The site on this bacterial DUF4426 domain-containing protein posed a mixed chemical problem: β-strands whose backbone groups called for hydrogen-bond partners, lined with both small polar and hydrophobic side chains and bordered by loops. All structures and binding effects described here were computed, not measured.

Target sequence: MAFCNLAVSAHINGKEQPNKLYVHGSVLVYTMATEVNVSEAVPQGINSQILILNVTVKHVDGPMKGTCRPFEYVKEVNGRQYDQVTINIEGGQSSTVIVSYMG

Starting 91-residue minibinder: DDDDNIKILEPKPMLDKKYDPPILKIRLKVKTKDGDEYNILMFGEGTEEEIDNPDKWDLFNDFVKAITGHRLSKKDIKKLKKLLKDAVKKQ

The binder met the site mainly through its fourth strand and first helix. Each mutant was compared with the parent, meaning the best design up to that point. Substituted positions always belong to the binder.

## Mutant 1

Our calculations indicated that K to R at position 56 was roughly neutral toward complex formation. In the helix, K56 had rested against target A2 and F3, whereas arginine touched only F3. Exchanging one long cation for another apparently offered nothing new, and lysine stayed.

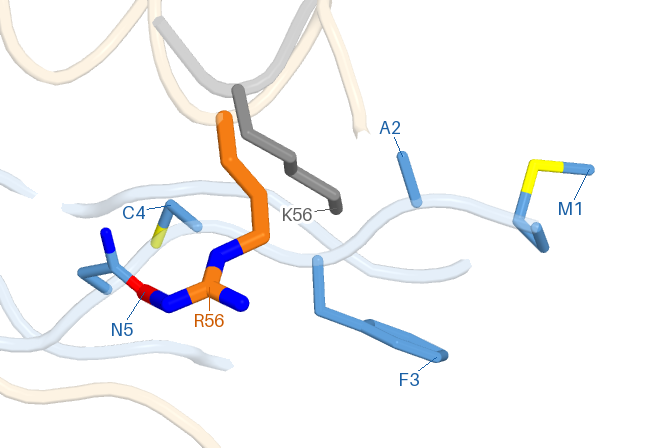
K to R at position 56 near target M1 through N5, with the old side chain gray, the new one orange and target residues blue. The close-ups each come from a single predicted structure, whose polar contacts are dashed; a bond that most other predictions lack is treated as absent in the text.

## Mutant 2

For F to Y at position 43 with I to F at position 67, predicted binding was far weaker. In the parent, F43 paired its backbone with target L6 and packed against L6 and S95, while I67 lay on target S9 and H24. The mutant had no reliable docking arrangement, so either the added hydroxyl or the bulky ring could have been responsible.

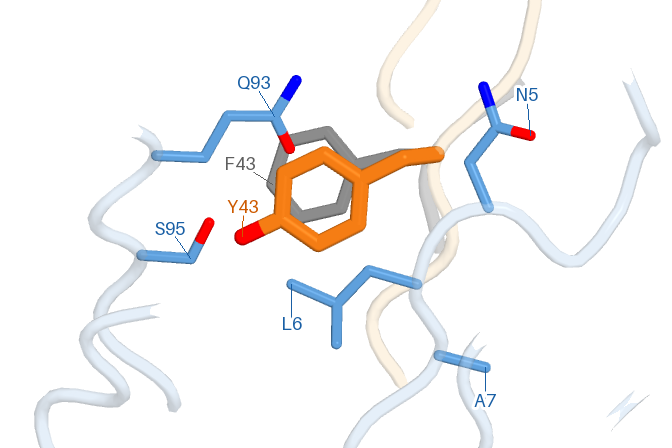
Y replacing F at position 43, overlaid on the parent's pose near target L6, Q93 and S95.

## Mutant 3

Y to D at position 38 with F to L at position 60 yielded a binder predicted to grip much less firmly. Y38, on the fourth strand, had covered target H11 and M102, which a short carboxylate would do poorly. Helix residue F60 had no stable target contact but may have supported the fold. No dependable complex emerged to separate these explanations.

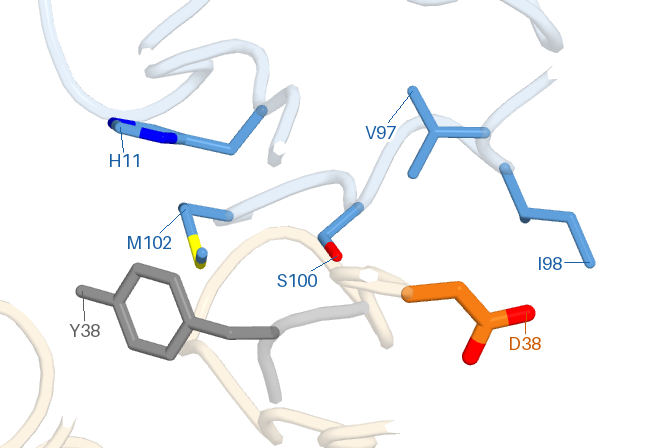
D replacing Y at position 38, overlaid on the parent's pose near target H11 and M102.

## Mutant 4

Our calculations indicated that K to E at position 56 favored complex formation. Glutamate kept the packing against target A2 and F3 and added a hydrogen bond to the F3 backbone. A carboxylate can accept a bond from a backbone amide, unlike lysine or arginine, which plausibly explained the gain. This mutant became the parent.

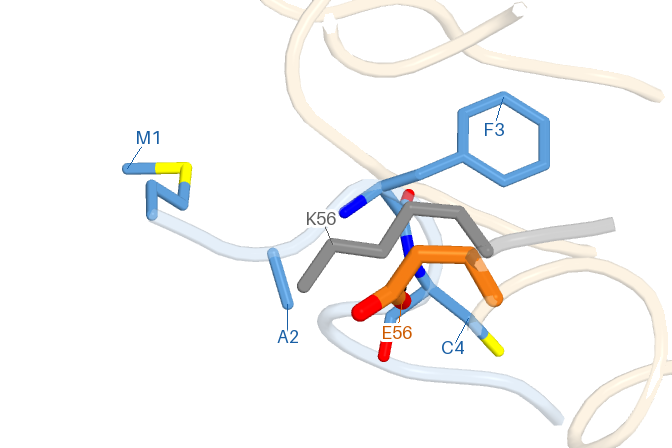
K to E at position 56 beside target M1, A2, F3 and C4.

## Mutant 5

With I to L at position 67, the computed binding call was far below the parent's. The helix had placed I67 against target S9 and H24, but the leucine version could not be placed with confidence. Since the two residues are isomers, the position of the side-chain branch probably mattered more than hydrophobicity.

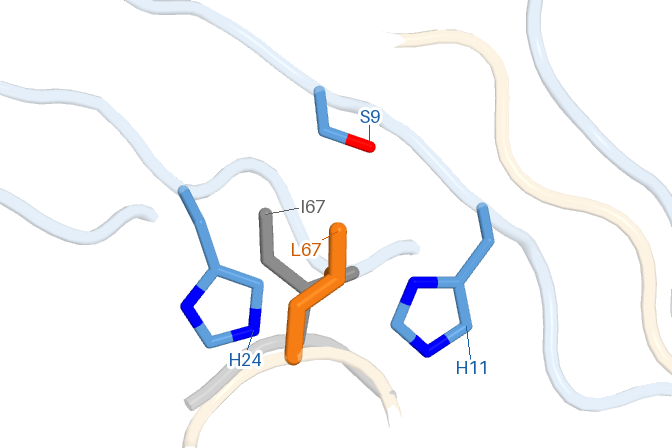
L replacing I at position 67, overlaid on the parent's pose near target S9, H11 and H24.

## Mutant 6

D to E at position 36 with M to L at position 42 gave a much looser predicted grip. On the fourth strand, D36 had formed a salt bridge with target K15 and touched M102, while M42 packed against target F3 and A7. The mutant's binding mode was uncertain. A longer acid or a branched replacement for flexible methionine might each have spoiled the fit.

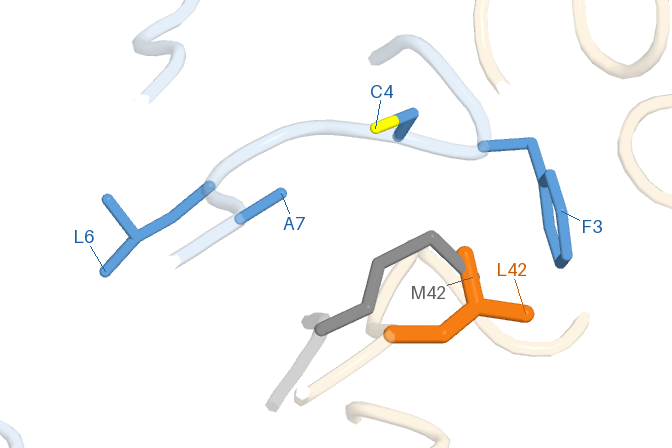
L replacing M at position 42, overlaid on the parent's pose near target F3 and A7.

## Mutant 7

In our calculations, N to Q at position 39 with E to W at position 45 disfavored complex formation. Strand residue N39 had hydrogen-bonded to target S9 and S100. Glutamine kept the S9 bond but traded S100 for the I98 backbone. In the following loop, tryptophan packed on target M1 and N5, but the backbone bond from position 45 to target A2 disappeared. The added packing seemingly did not repay these losses.

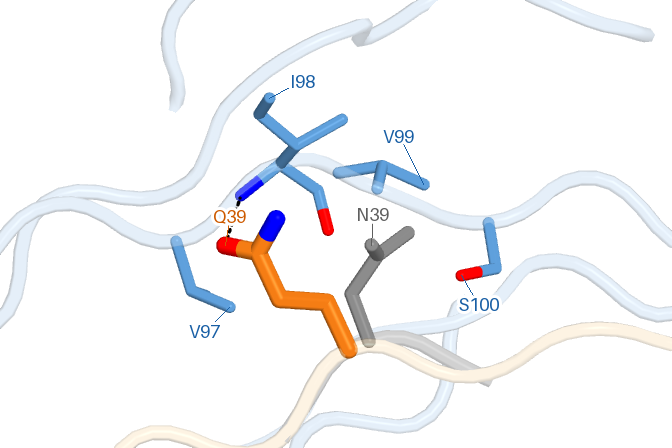
N to Q at position 39 beside target V97 through S100.

## Mutant 8

For L to M at position 24 with L to F at position 41, predicted binding weakened. Third-strand position 24 lost its marginal contact with target F3. F41 preserved the backbone pairing with target V8 and added packing on V97 and I98, but binder E37 lost its bond to target S100. The larger ring may have displaced the strand, though it was not tested alone.

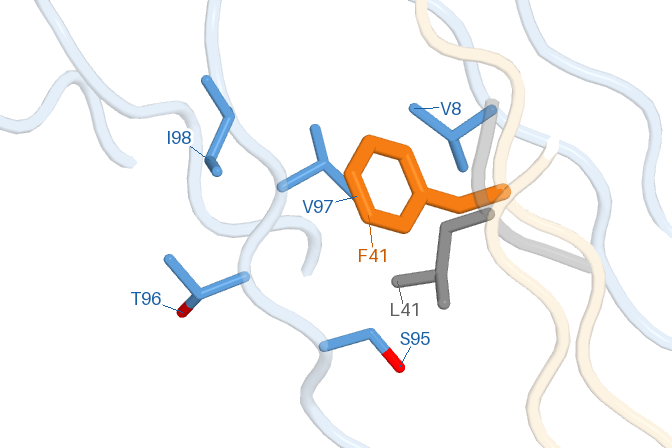
L to F at position 41 near target V8, V97 and I98.

## Mutant 9

E to R at position 50 with I to A at position 67 produced a binder predicted to hold more firmly. Loop residue E50 had only grazed target M1 and A2, whereas arginine hydrogen-bonded to the M1 backbone and packed on F3. A67 kept target H24 but gave up S9, which binder F63 now reached, and binder L41 gained target V97. Neither substitution could be credited separately, and both entered the parent.

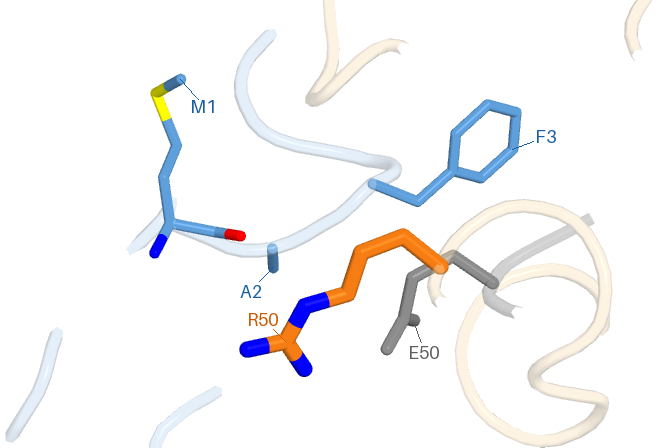
E to R at position 50 beside target M1, A2 and F3.

## Mutant 10

Our calculations indicated that I to R at position 40 strongly disfavored complex formation. I40 had only brushed target V8 and S9, so lost contacts hardly explained why no credible complex formed. Isoleucine may instead have stabilized the binder's fourth strand, a role poorly suited to a long, charged residue.

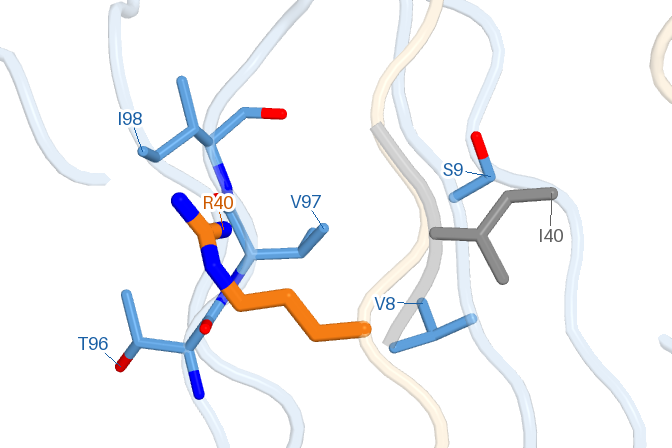
R replacing I at position 40, overlaid on the parent's pose near target V8 and S9.

## Mutant 11

With A to T at position 66 and A to S at position 67, the computed binding call worsened. In the helix, T66 packed more fully on target H24, while S67 exchanged H24 packing for a hydrogen bond to S9. Binder N39 and F63 both lost their contacts with target S9, suggesting that the new bond came at the expense of existing interactions.

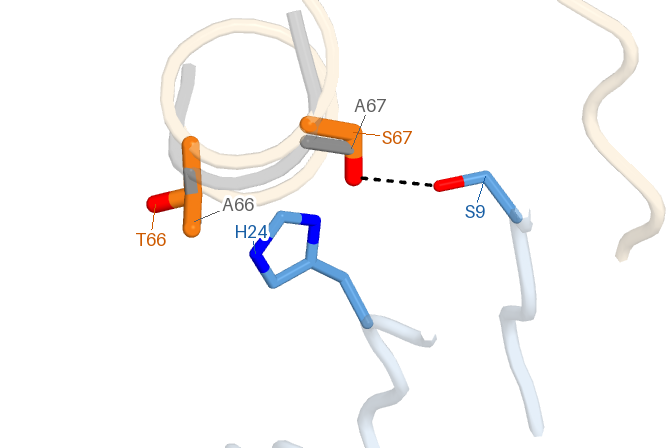
A to T at position 66 and A to S at position 67 near target S9 and H24.

## Mutant 12

N to S at position 39 with L to F at position 59 loosened the predicted grip. Serine retained the backbone bonds to target S9 and S100 but lost the side-chain bond to S100 and the packing on I98, probably for lack of reach. Helix residue F59 touched target C68 just as leucine had. Binder E56 gained a bond to target A2, while L41 lost target V97.

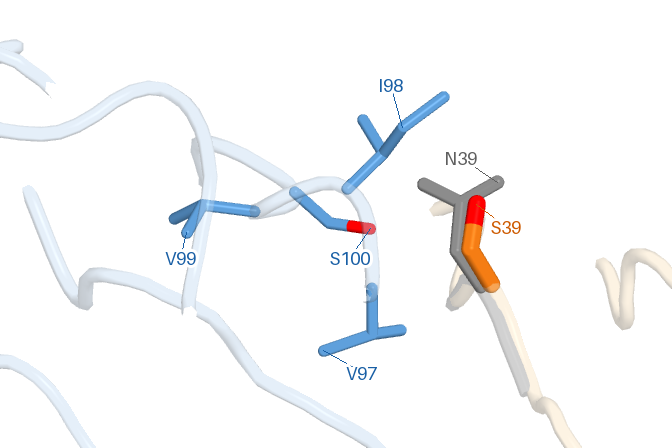
N to S at position 39 beside target V97 through S100.

## Mutant 13

Our calculations showed E to Q at position 37 with F to Y at position 63 strongly disfavoring complex formation, with no trustworthy binding mode. E37 had bonded to target S100 through its backbone, as glutamine also could. F63 had nestled among target A7, V8, S9, H24, G25 and S26, making a hydroxyl in that snug space the likelier, though unproven, cause.

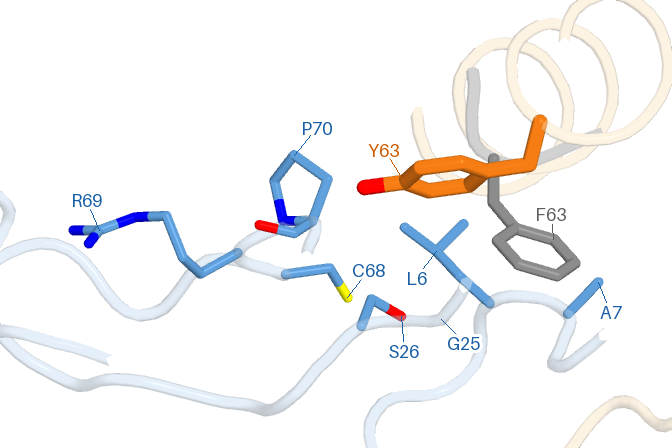
F to Y at position 63 near target A7, G25, S26 and C68.

## Mutant 14

For R to M at position 27, predicted binding was essentially unchanged. Third-strand R27 had hydrogen-bonded to the target T96 backbone, and methionine made no lasting contact. That bond apparently contributed little, but the parent kept arginine.

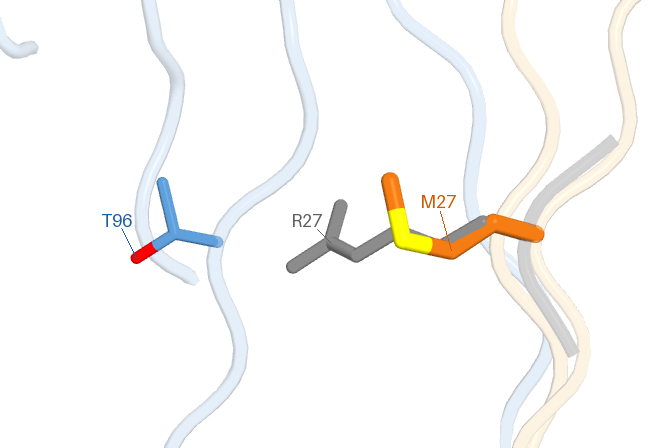
R to M at position 27 near target T96.

## Mutant 15

N to W at position 39 with I to N at position 40 yielded a far weaker predicted grip and no well-defined complex. Tryptophan put a large ring where asparagine had fitted against target I98 and S100. Position 40, beside target V8 and S9, again lost its hydrophobic side chain. Either change could have disturbed the strand pairing.

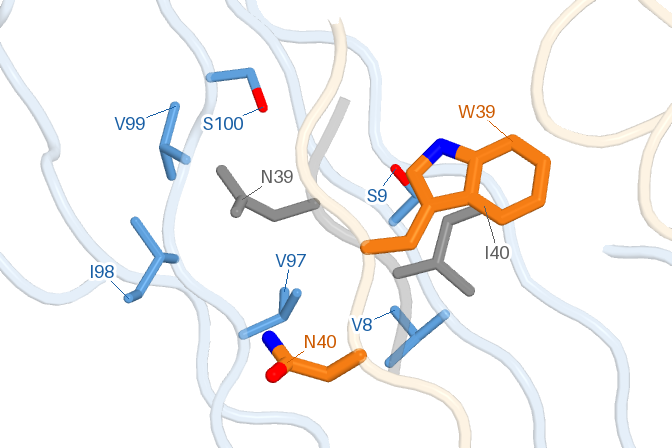
W at position 39 and N at position 40, overlaid on the parent's pose near target V8, S9 and V97 through S100.

## Mutant 16

Our calculations indicated that F to G at position 43 with A to I at position 67 favored complex formation. Glycine surrendered packing on target L6, Q93 and S95, and its backbone paired with F3 and L6 instead of N5 and L6. Binder Y19 now reached target Q93 and S94, and binder K25 bonded to Q93, perhaps because the ring no longer intervened. I67 regained target S9 alongside H24. The pair was carried forward, with the individual contributions unresolved.

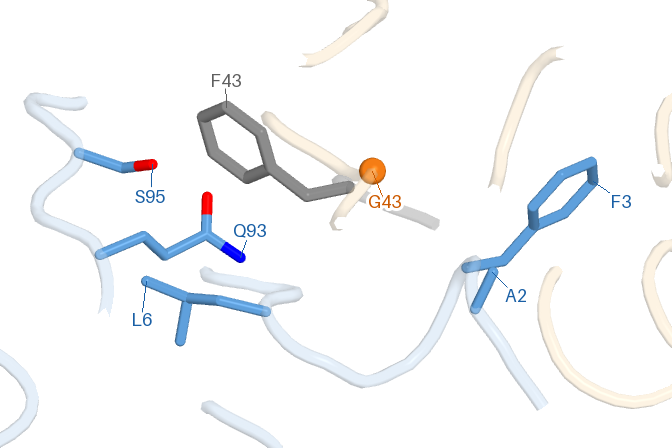
F to G at position 43 near target F3, L6, Q93 and S95.

## Mutant 17

With I to F at position 51 and I to A at position 67, the computed binding call fell sharply. Loop residue F51 packed on target F3, which isoleucine had merely skimmed, and A67 lost target S9. Binder K25, R27 and T47 also lost contacts with target Q93, I98 and F3, respectively. Alanine had been tolerated in mutant 9, so the new ring or the changed surroundings may have been responsible.

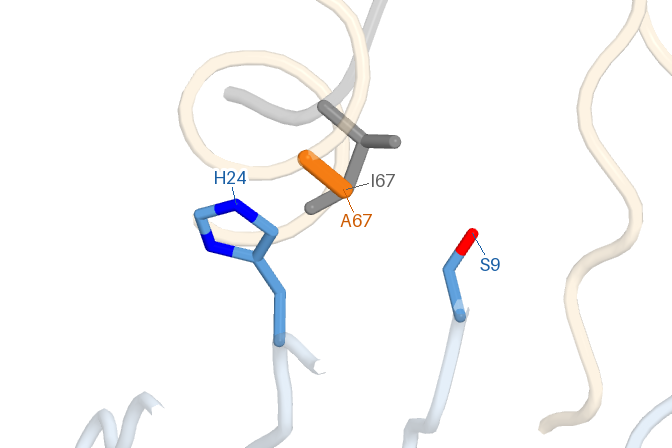
I to A at position 67 beside target S9 and H24.

## Final design and target preferences

Mutant 16 was the best design overall, with a confidently modelled interface and far better predicted binding than the start. It differed from the start by F to G at position 43, E to R at position 50 and K to E at position 56.

Final sequence: DDDDNIKILEPKPMLDKKYDPPILKIRLKVKTKDGDEYNILMGGEGTEERIDNPDEWDLFNDFVKAITGHRLSKKDIKKLKKLLKDAVKKQ

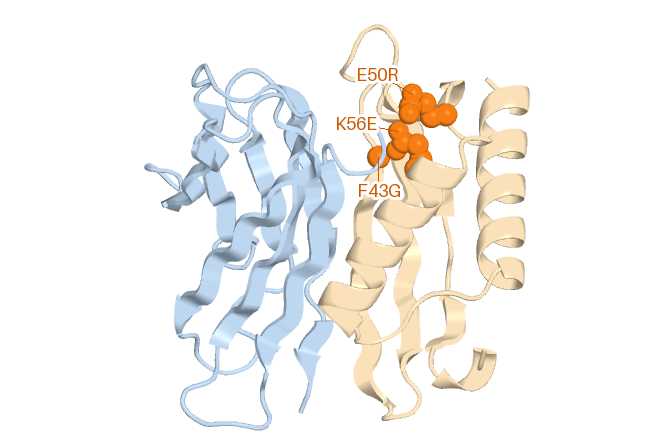
The final complex, with the target pale blue, the binder pale orange and side chains differing from the start as orange spheres.

The predictions favored a binder strand running from D36, at target K15, to G43 and G44, paired with the target's N-terminal backbone. Along it, the best design kept aromatic Y38, compact polar N39 and hydrophobic I40, L41 and M42, with Y19 and K25 reaching target Q93 and S94 from nearby.

On the helix, the predictions favored an acceptor at position 56 for the target's N-terminal amides, phenylalanine at 63, and isoleucine at 67, or alanine in some settings. R50 was retained but made no steady contact in the final model. The clearest single changes to avoid were leucine at 67 and arginine at 40. Added aromatic bulk and replacements for N39 also fared poorly, although only in paired substitutions.